Fitting a nanobody to a nucleotidyltransferase domain protein

This site on a nucleotidyltransferase domain protein from Methanomassiliicoccaceae poses a problem of mixed chemistry. A helix offers leucines and a phenylalanine among polar and charged side chains, while a neighboring strand alternates hydrophobic residues with aspartates. A binder has to cover the oily groups without stranding the polar ones, which give up their water when buried.

The target sequence is: MPSAKKKIYSIGELKEIVAPVAERYGVAKVYLFGSVARGDYDENSDYDFCIEPGRIQDLLALSGFFQDLRYAVGREIDLVDTKSLKPDFLNAVLSEGVIVYEE

The starting nanobody is: EVQLAESGGGLVEPGGSLRLSCAASGRISSNDIMGWGRQAPGKQRELVATIQSDGSTEYVDSVKGRFTISRDNAKNTVYLQMNSLKPEDTAVYYCNAITMKDGKLTNASWGQGTQVTVSS

Co-folded model of the target and the binder:
């Protein structure tokens, strides 16, 4: 039996949850993408986030942001940055993603 | 969930050595990047060393030649051998594990830290 998870938050709720974490780390922009952004998620879905890193410049800062964001949203997450994506995938995230934080 | 437990910190004289250990419990991906960070009083946490599963290492300039990171995959443990310690190495040292899959960061964990104090 899978462990209980926090509910999937609405986009408006996510914006409120993400903002203080993104501000603390100096992130420039956060996109939500994947099943939650499309609205085709289920009770086992994780959030998929993509960021424009802003002031995050190494793996330690990135891992700190990851851990704090995961704690804040109360569910597992995946995190990518815009400079790590192949152009086609990046274009899909930018065109289909929902902005949940922008500095 | 990976839990990380640091040990081996303590008080040491300048020029001395310490060996930190970080034991991981729970599932670790074969592609995890392990590492150590540190935070001195009043300063931001900074990178010290990382080690990938293939043995590749990186160090911050201030510790090169003095610190050595290593890992024992059979024991799920990473070590930091610290030699020629200086007062400026005084900090809480944190172990870190980062899981990357298909270009995505899918997990990150930090331990609670172990204090290293280098007294003059």
């Amino acid at each position: 039996m899978p462990s209980a998870k926090k509910k999937i938050y609405s986009i408006g709720e996510l914006k409120e949850i993400v903002a203080p974490v993104a501000e603390r780390y100096g992130v420039a922009k956060v996109y939500l993408f994947g099943s939650v952004a499309r609205g085709d998620y289920d009770e086992n879905s994780d959030y998929d986030f993509c960021i424009e890193p802003g002031r995050i410049q190494d793996l330690l800062a990135l891992s700190g942001f990851f851990q704090d964001l995961r704690y804040a949203v109360g569910r597992e997450i995946d995190l990518v940055d815009t400079k790590s994506l192949k152009p086609d995938f990046l274009n899909a995230v930018l065109s289909e993603g929902v902005i949940v934080y922008e500095e | 969930e990976v839990q990380l437990a640091e040990s081996g910190g303590g008080l040491v004289e300048p020029g001395g050595s310490l060996r930190l250990s970080c034991a991981a419990s729970g599932r670790i991906s074969s592609n995890d990047i392990m590492g150590w960070g540190r935070q001195a009083p009043g300063k931001q946490r900074e990178l010290v060393a990382t080690i990938q599963s293939d043995g590749s290492t990186e160090y911050v300039d201030s510790v090169k030649g003095r610190f050595t990171i290593s890992r024992d995959n059979a024991k799920n443990t990473v070590y930091l051998q610290m030699n020629s310690l200086k007062p400026e190495d005084t900090a809480v040292y944190y172990c870190n594990a980062i899981t990357m899959k298909d270009g995505k960061l899918t997990n990150a964990s930090w331990g609670q830290g172990t204090q290293v104090t280098v007294s003059s």

Residues are numbered sequentially along each chain, with no antibody numbering scheme. Every structure here, and every gain or loss in binding, comes from computation and has not been checked by experiment.

At the start, the nanobody's CDR3 loop lies against both helix and strand, and its framework meets target L60. Each mutant alters the nanobody and is compared with the reference, the best design so far.

What does Q52->L do at a CDR2 position where glutamine has no lasting contact with the target? Predicted affinity is about the same, and the starting design remains the reference. Leucine finds no partner either, so its hydrophobic surface probably has nothing to contribute in this pose.

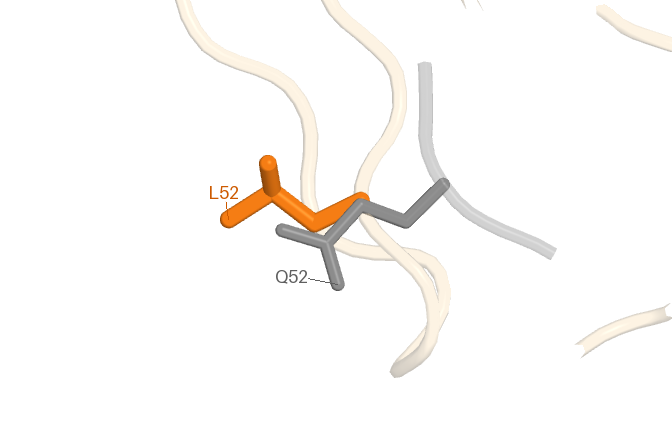
Q52->L has no target residue near enough to draw; close-ups show old side chains in gray, new ones in orange and target residues in blue. Each close-up shows one of several predicted models, with close polar atoms joined by dashes; the text counts only contacts that most of the models share.

How does CDR3 take N96->W, L105->Q and A108->I? N96 rests on target L60, L105 on target L62, F66 and L79, and A108 on target S63 and F66. The mutant is predicted to impair binding severely, and it cannot be placed reliably on the target. A polar group in a hydrophobic patch could be responsible, as could the added bulk at the other two positions.

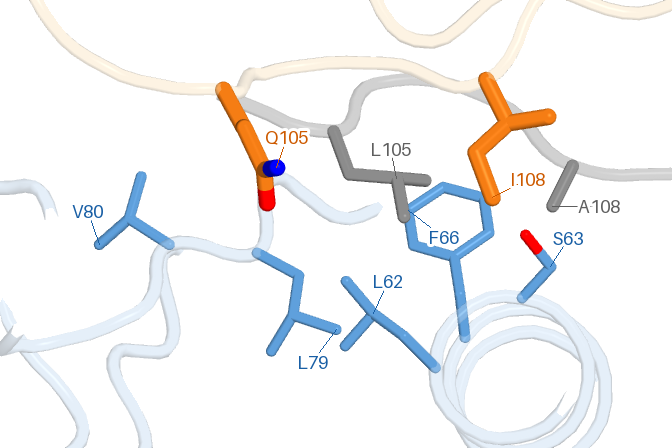
L105->Q and A108->I, with target L62, S63, F66, L79 and V80.

What follows from G103->Y, where the CDR3 glycine only grazes target V80 and S84? The change is predicted to be tolerated, without a gain, and is not kept. Tyrosine reaches target L85 and F89, but the contacts do not explain why this extra packing brings no benefit.

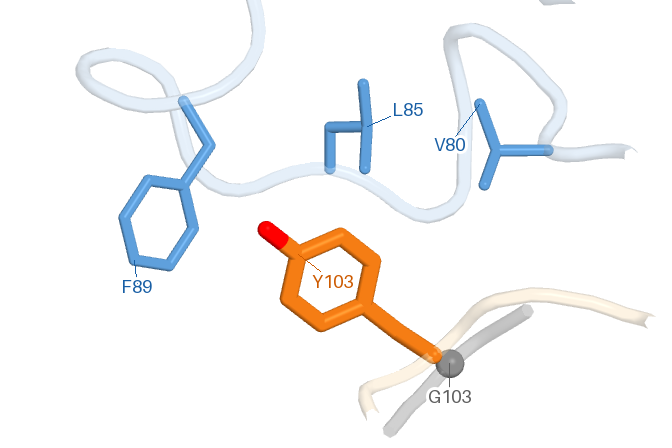
G103->Y, with target V80, L85 and F89.

How do N96->T, T106->L and A108->R fare together? In the reference, N96 meets target L60, T106 skims target F66, I77 and D78, and A108 lies on target S63 and F66 with its backbone hydrogen-bonded to target R70. This mutant underperforms in silico, and its placement is uncertain. Arginine may be too long for position 108 and may repel target R70, though its effect is not isolated.

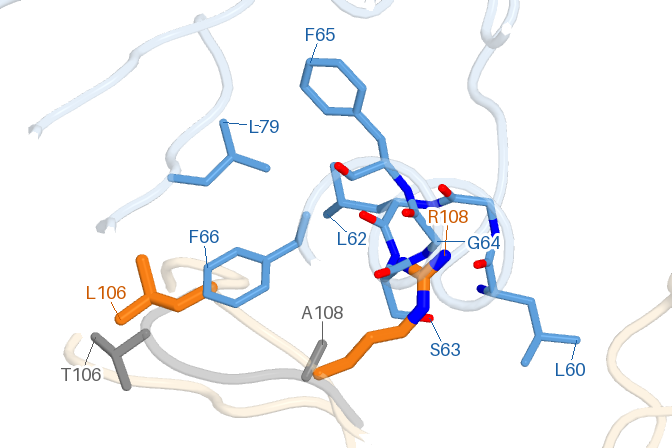
A108->R and T106->L laid onto the earlier design's pose, with target residues including S63, F66 and L79.

What about T99->L and D102->G, at two CDR3 residues that make no consistent target contact? Predicted affinity is much higher, and the mutant becomes the reference. Neither new residue holds a contact, but the nanobody shifts. Its L47 moves from target L60 to S63, its T50 meets target L60, and its Q52 reaches target L59. Meanwhile nanobody I98 leaves target L59, and N107 loses a hydrogen bond to target R70. The effect seems indirect: glycine may ease a turn in the loop, or removing aspartate may help near an acidic strand. Neither change can be credited alone.

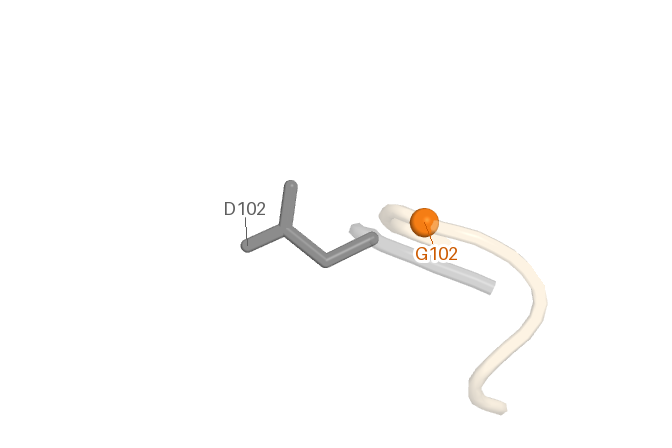
D102->G, with no target residue near enough to draw.

What happens with I33->V, Y59->F and L105->W, one in each CDR? Nanobody I33 touches target L59, Y59 brushes target L60, and L105 sits against target L62 and F66. The combination is predicted to be highly damaging and yields no dependable pose. The bulky tryptophan is a plausible cause, but trimming the other two side chains may also cost something.

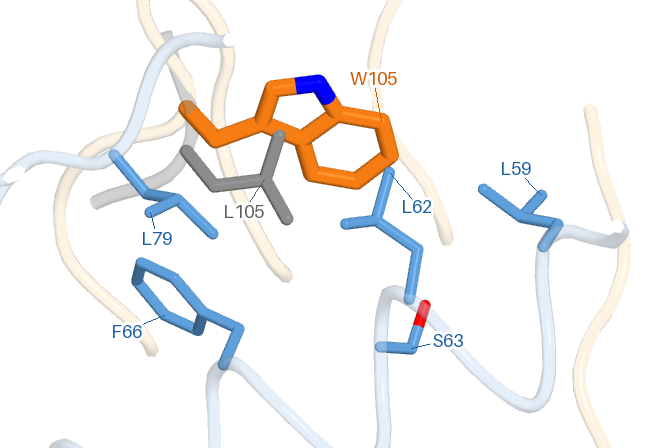
L105->W, with target L59, L62, S63, F66 and L79.

How does the loop respond to G103->R, L105->I and T106->I? G103 lightly touches target L79 and V80, L105 covers target L62 and F66, and T106 now hydrogen-bonds to target D78. Predicted affinity is far lower. R103 bonds to the backbone of target S84 and I105 keeps leucine's partners, but I106 has no hydroxyl for target D78. The pose also shifts, undoing the recently gained contacts of nanobody L47, T50 and Q52. Adjacent isoleucines, both branched near the backbone, may reshape the loop.

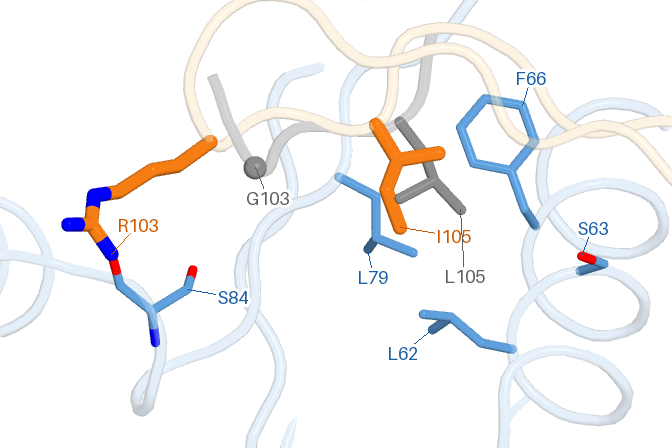
L105->I and G103->R, with target L62, S63, F66, L79 and S84.

What comes of Q52->L, M100->Y and T106->S? Q52 and the CDR3 residue M100 both lean on target L59, while T106 has its hydrogen bond to target D78. The mutant outperforms the reference in silico, and all three changes carry forward. L52 and Y100 stay on target L59, S106 only skims target F66, I77 and D78, and nanobody K104 gains packing against target V80. Better coverage of target L59 may outweigh the lost hydrogen bond, although the contributions cannot be separated.

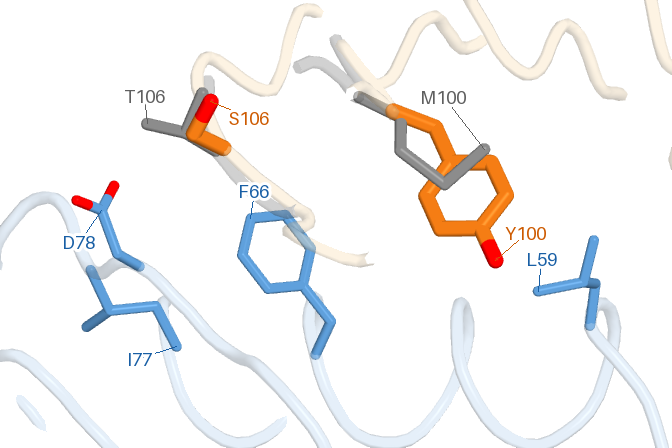
T106->S and M100->Y, with target L59, F66, I77 and D78.

Where do N96->I and Y100->R lead, given that N96 now hydrogen-bonds to target Q67 and Y100 lies on target L59? The pair is predicted to impair binding. Both new side chains keep the same neighbors, and nanobody L47 adds a contact with target G64. However, isoleucine offers the target's glutamine no polar partner, and arginine brings charge beside a leucine, so either may be a poorer chemical match.

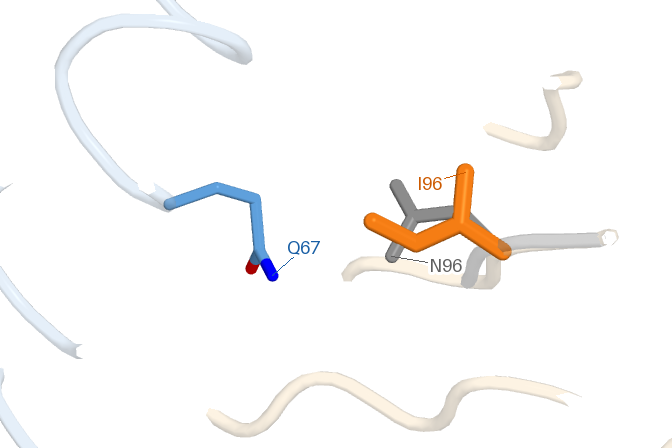
N96->I, with target Q67.

What is the effect of Y100->L and S106->E, replacing the ring on target L59 and the serine at the edge of target F66, I77 and D78? Predicted affinity is lower. L100 no longer keeps hold of the target, and E106 puts a negative charge near target D78. Lost packing and repulsion are both reasonable explanations.

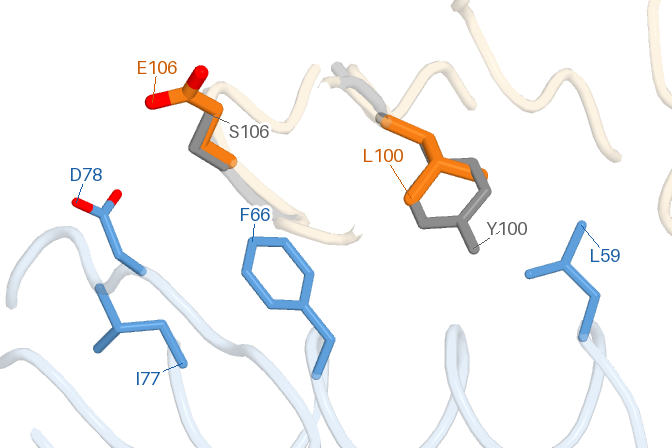
S106->E and Y100->L, with target L59, F66, I77 and D78.

How does the design fare with Y59->F, L105->D and A108->P? Nanobody Y59 grazes target L60, L105 contacts target L62 and F66, and A108 rests on target F66 and R70. Binding is predicted to be greatly impaired, with no trustworthy pose to inspect. Burying aspartate among hydrophobic groups is probably costly, and proline may distort the backbone that bonds to target R70.

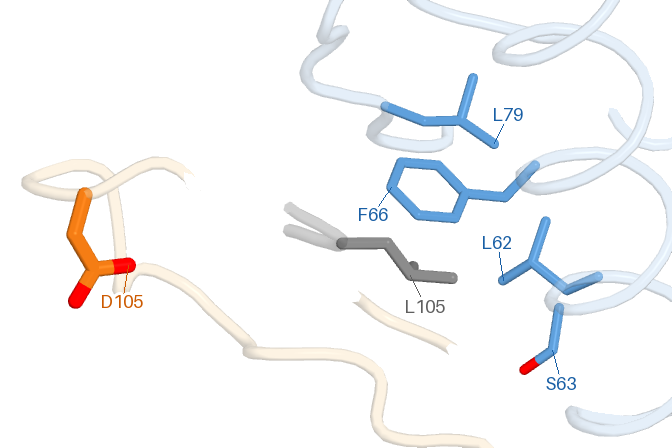
L105->D laid onto the earlier design's pose, with target L62, S63, F66 and L79.

What do T50->V, K104->P and L105->F bring? T50 in CDR2 touches target L60, K104 lies along target V80 and forms a salt bridge with target D78, and L105 meets target L62 and F66. The mutant underperforms by a wide margin in silico, and its position is unresolved. Proline removes the charge and might disturb the backbone hydrogen bond between nanobody residue 105 and target L79, while phenylalanine may fit poorly in leucine's place.

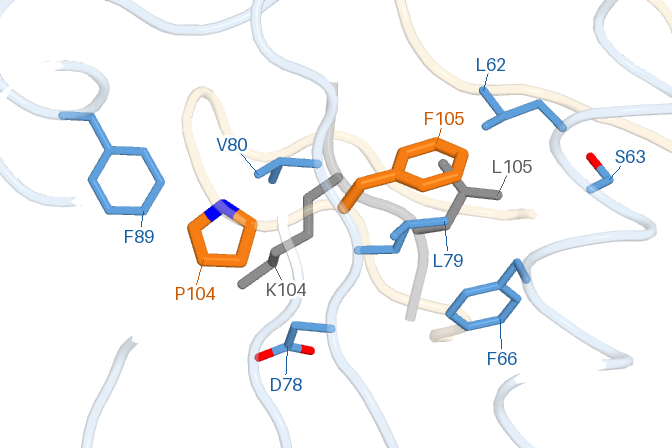
L105->F and K104->P, with target residues including L62, F66, D78, L79 and V80.

What if the changes are I98->L, K104->Y and S106->V? I98 in CDR3 spans target S63, F66 and Q67, K104 pairs with target D78, and S106 sits loosely beside that same aspartate. The set is predicted to be very damaging. Y104 trades the salt bridge for packing on target F33, D78, V80 and F89, L98 meets target L59 and S63, and V106 stays peripheral. The nanobody shifts, and its L47, T50 and L52 lose their helix contacts, which may cost more than the new packing returns.

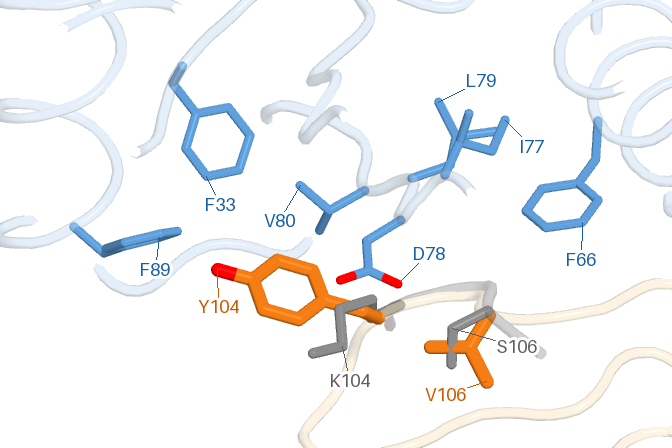
K104->Y and S106->V, with target residues including F33, F66, D78, V80 and F89.

What does A108->G do alone, removing a methyl group from a residue that rests on target F66 and R70? It is predicted to improve binding, and this mutant becomes the reference. G108 gives up that packing but keeps the backbone hydrogen bond to target R70. Nanobody N96 and W110 lose hydrogen bonds to target Q67, with N96 lying against it instead. These contacts do not explain the gain; glycine may let the backbone settle more comfortably in a tight space.

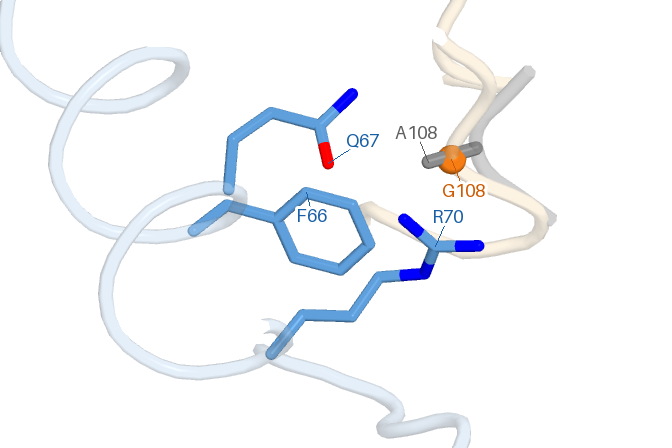
A108->G, with target F66, Q67 and R70.

How do S106->D, N107->D and G108->F play out? S106 lies near target D78, N107 brushes target F66 and E76, and G108 bonds through its backbone to target R70. Predicted affinity is much lower, and no reliable arrangement emerges. The new acids would probably face the target's own acids, and the phenyl ring may crowd the helix.

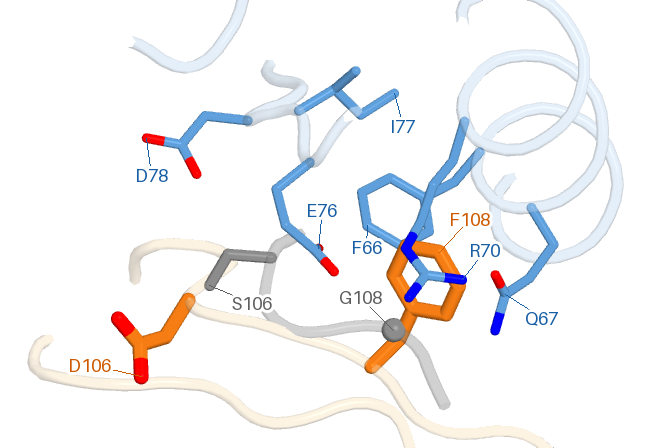
G108->F and S106->D laid onto the earlier design's pose, with target F66, Q67, R70, E76, I77 and D78.

What results from N96->T, I98->H and K104->W? N96 touches target Q67, I98 covers target S63, F66 and Q67, and K104 holds its salt bridge to target D78. The three are predicted to be tolerated, with little difference, so the reference stays. T96 scarcely reaches target Q67, H98 hydrogen-bonds to target S63, and W104 spreads over target F33, D78, V80, L85 and F89. Elsewhere, new hydrogen bonds form to target Q67 and the backbone of target L60. These gains may offset the lost salt bridge.

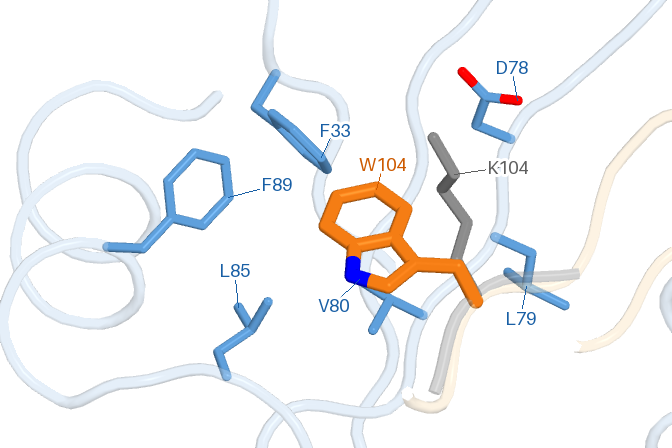
K104->W, with target F33, D78, L79, V80, L85 and F89.

What do L105->Y, N107->G and G108->Q do together? L105 sits on target L62 and F66, N107 skims target F66 and E76, and G108 has its backbone bond to target R70. The mutant strongly underperforms in silico. Y105 retains leucine's contacts and G107 stays marginal. Q108 engages target Q67 in place of R70, while nanobody N96 loses its contact with that glutamine. A long side chain at 108 may disrupt the local fit, though the other changes could share the blame.

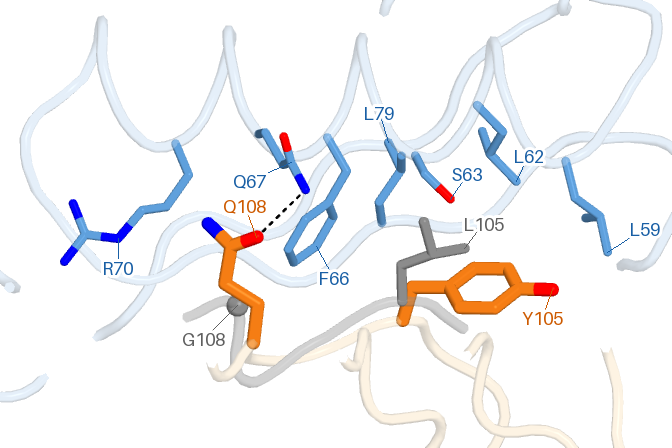
L105->Y and G108->Q, with target residues including L62, F66, Q67, R70 and L79.

How does L105->W behave by itself, replacing the leucine that meets target L62 and F66 and pairs its backbone with target L79? It is predicted to impair binding. Tryptophan keeps those interactions, adds packing on target L59, S63 and L79, and hydrogen-bonds to target S63. More contact thus fails to raise predicted affinity, perhaps because the large, rigid ring fits only with strain.

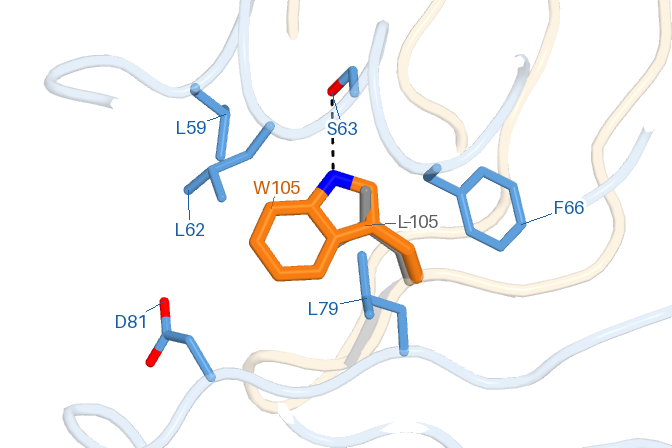
L105->W, with target L59, L62, S63, F66, L79 and D81.

What happens in CDR2 with L52->E and Y59->R, where L52 lies on target L59 and Y59 just reaches target L60? Predicted affinity is essentially unchanged, and the reference stands. E52 still touches target L59, and R59 remains at the fringe of target L60. Both positions are probably exposed enough for a charged tip to stay in water.

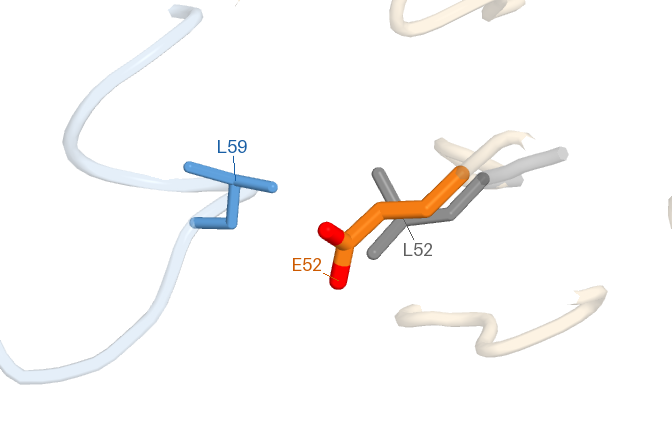
L52->E, with target L59.

The best design overall carries Q52->L, T99->L, M100->Y, D102->G, T106->S and A108->G. Its predicted affinity is far higher than that of the starting nanobody, and its interface is modelled with confidence.

Its sequence is: EVQLAESGGGLVEPGGSLRLSCAASGRISSNDIMGWGRQAPGKQRELVATILSDGSTEYVDSVKGRFTISRDNAKNTVYLQMNSLKPEDTAVYYCNAILYKGGKLSNGSWGQGTQVTVSS

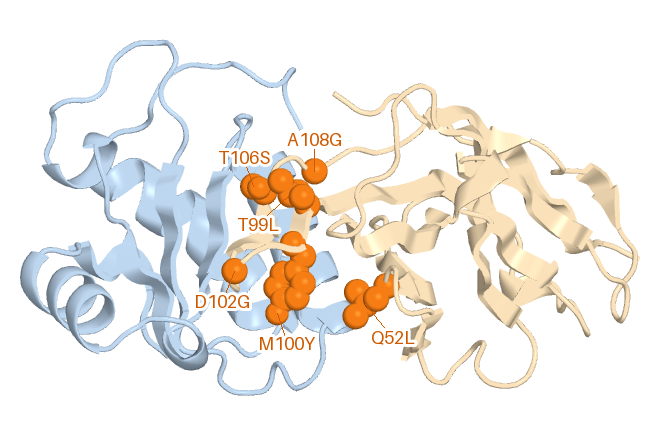
The whole final complex, with the target in pale blue, the nanobody in pale orange and side chains that differ from the start as orange spheres.

Against this target, the predictions favor a CDR3 that bridges helix and strand. Nanobody position 105 is best served by leucine, packed against target L62 and F66 with its backbone bonded to target L79. Every mutant that replaces it underperforms in silico, although only tryptophan is tested alone. Position 108 favors glycine, with a backbone bond to target R70. Lysine at 104 suits target D78 and V80, though tryptophan is tolerated in one combination. Nanobody I98 covers target S63, F66 and Q67, with N96 and W110 joining it on that glutamine.

The predictions also favor covering the target's L59 with nanobody Y100 and the more permissive position 52, its L60 with nanobody T50, E58 and V60, and its S63 and G64 with nanobody L47. A small polar residue appears to suit nanobody position 106, and L99 with G102 is predicted to be advantageous despite making no direct contact. The things to avoid, judging mostly from combined changes, are bulk at 108, polar or aromatic replacements at 105, acids facing target E76 and D78, prolines in the contacting stretch of CDR3, and new contacts that come at the price of pulling CDR2 off the helix.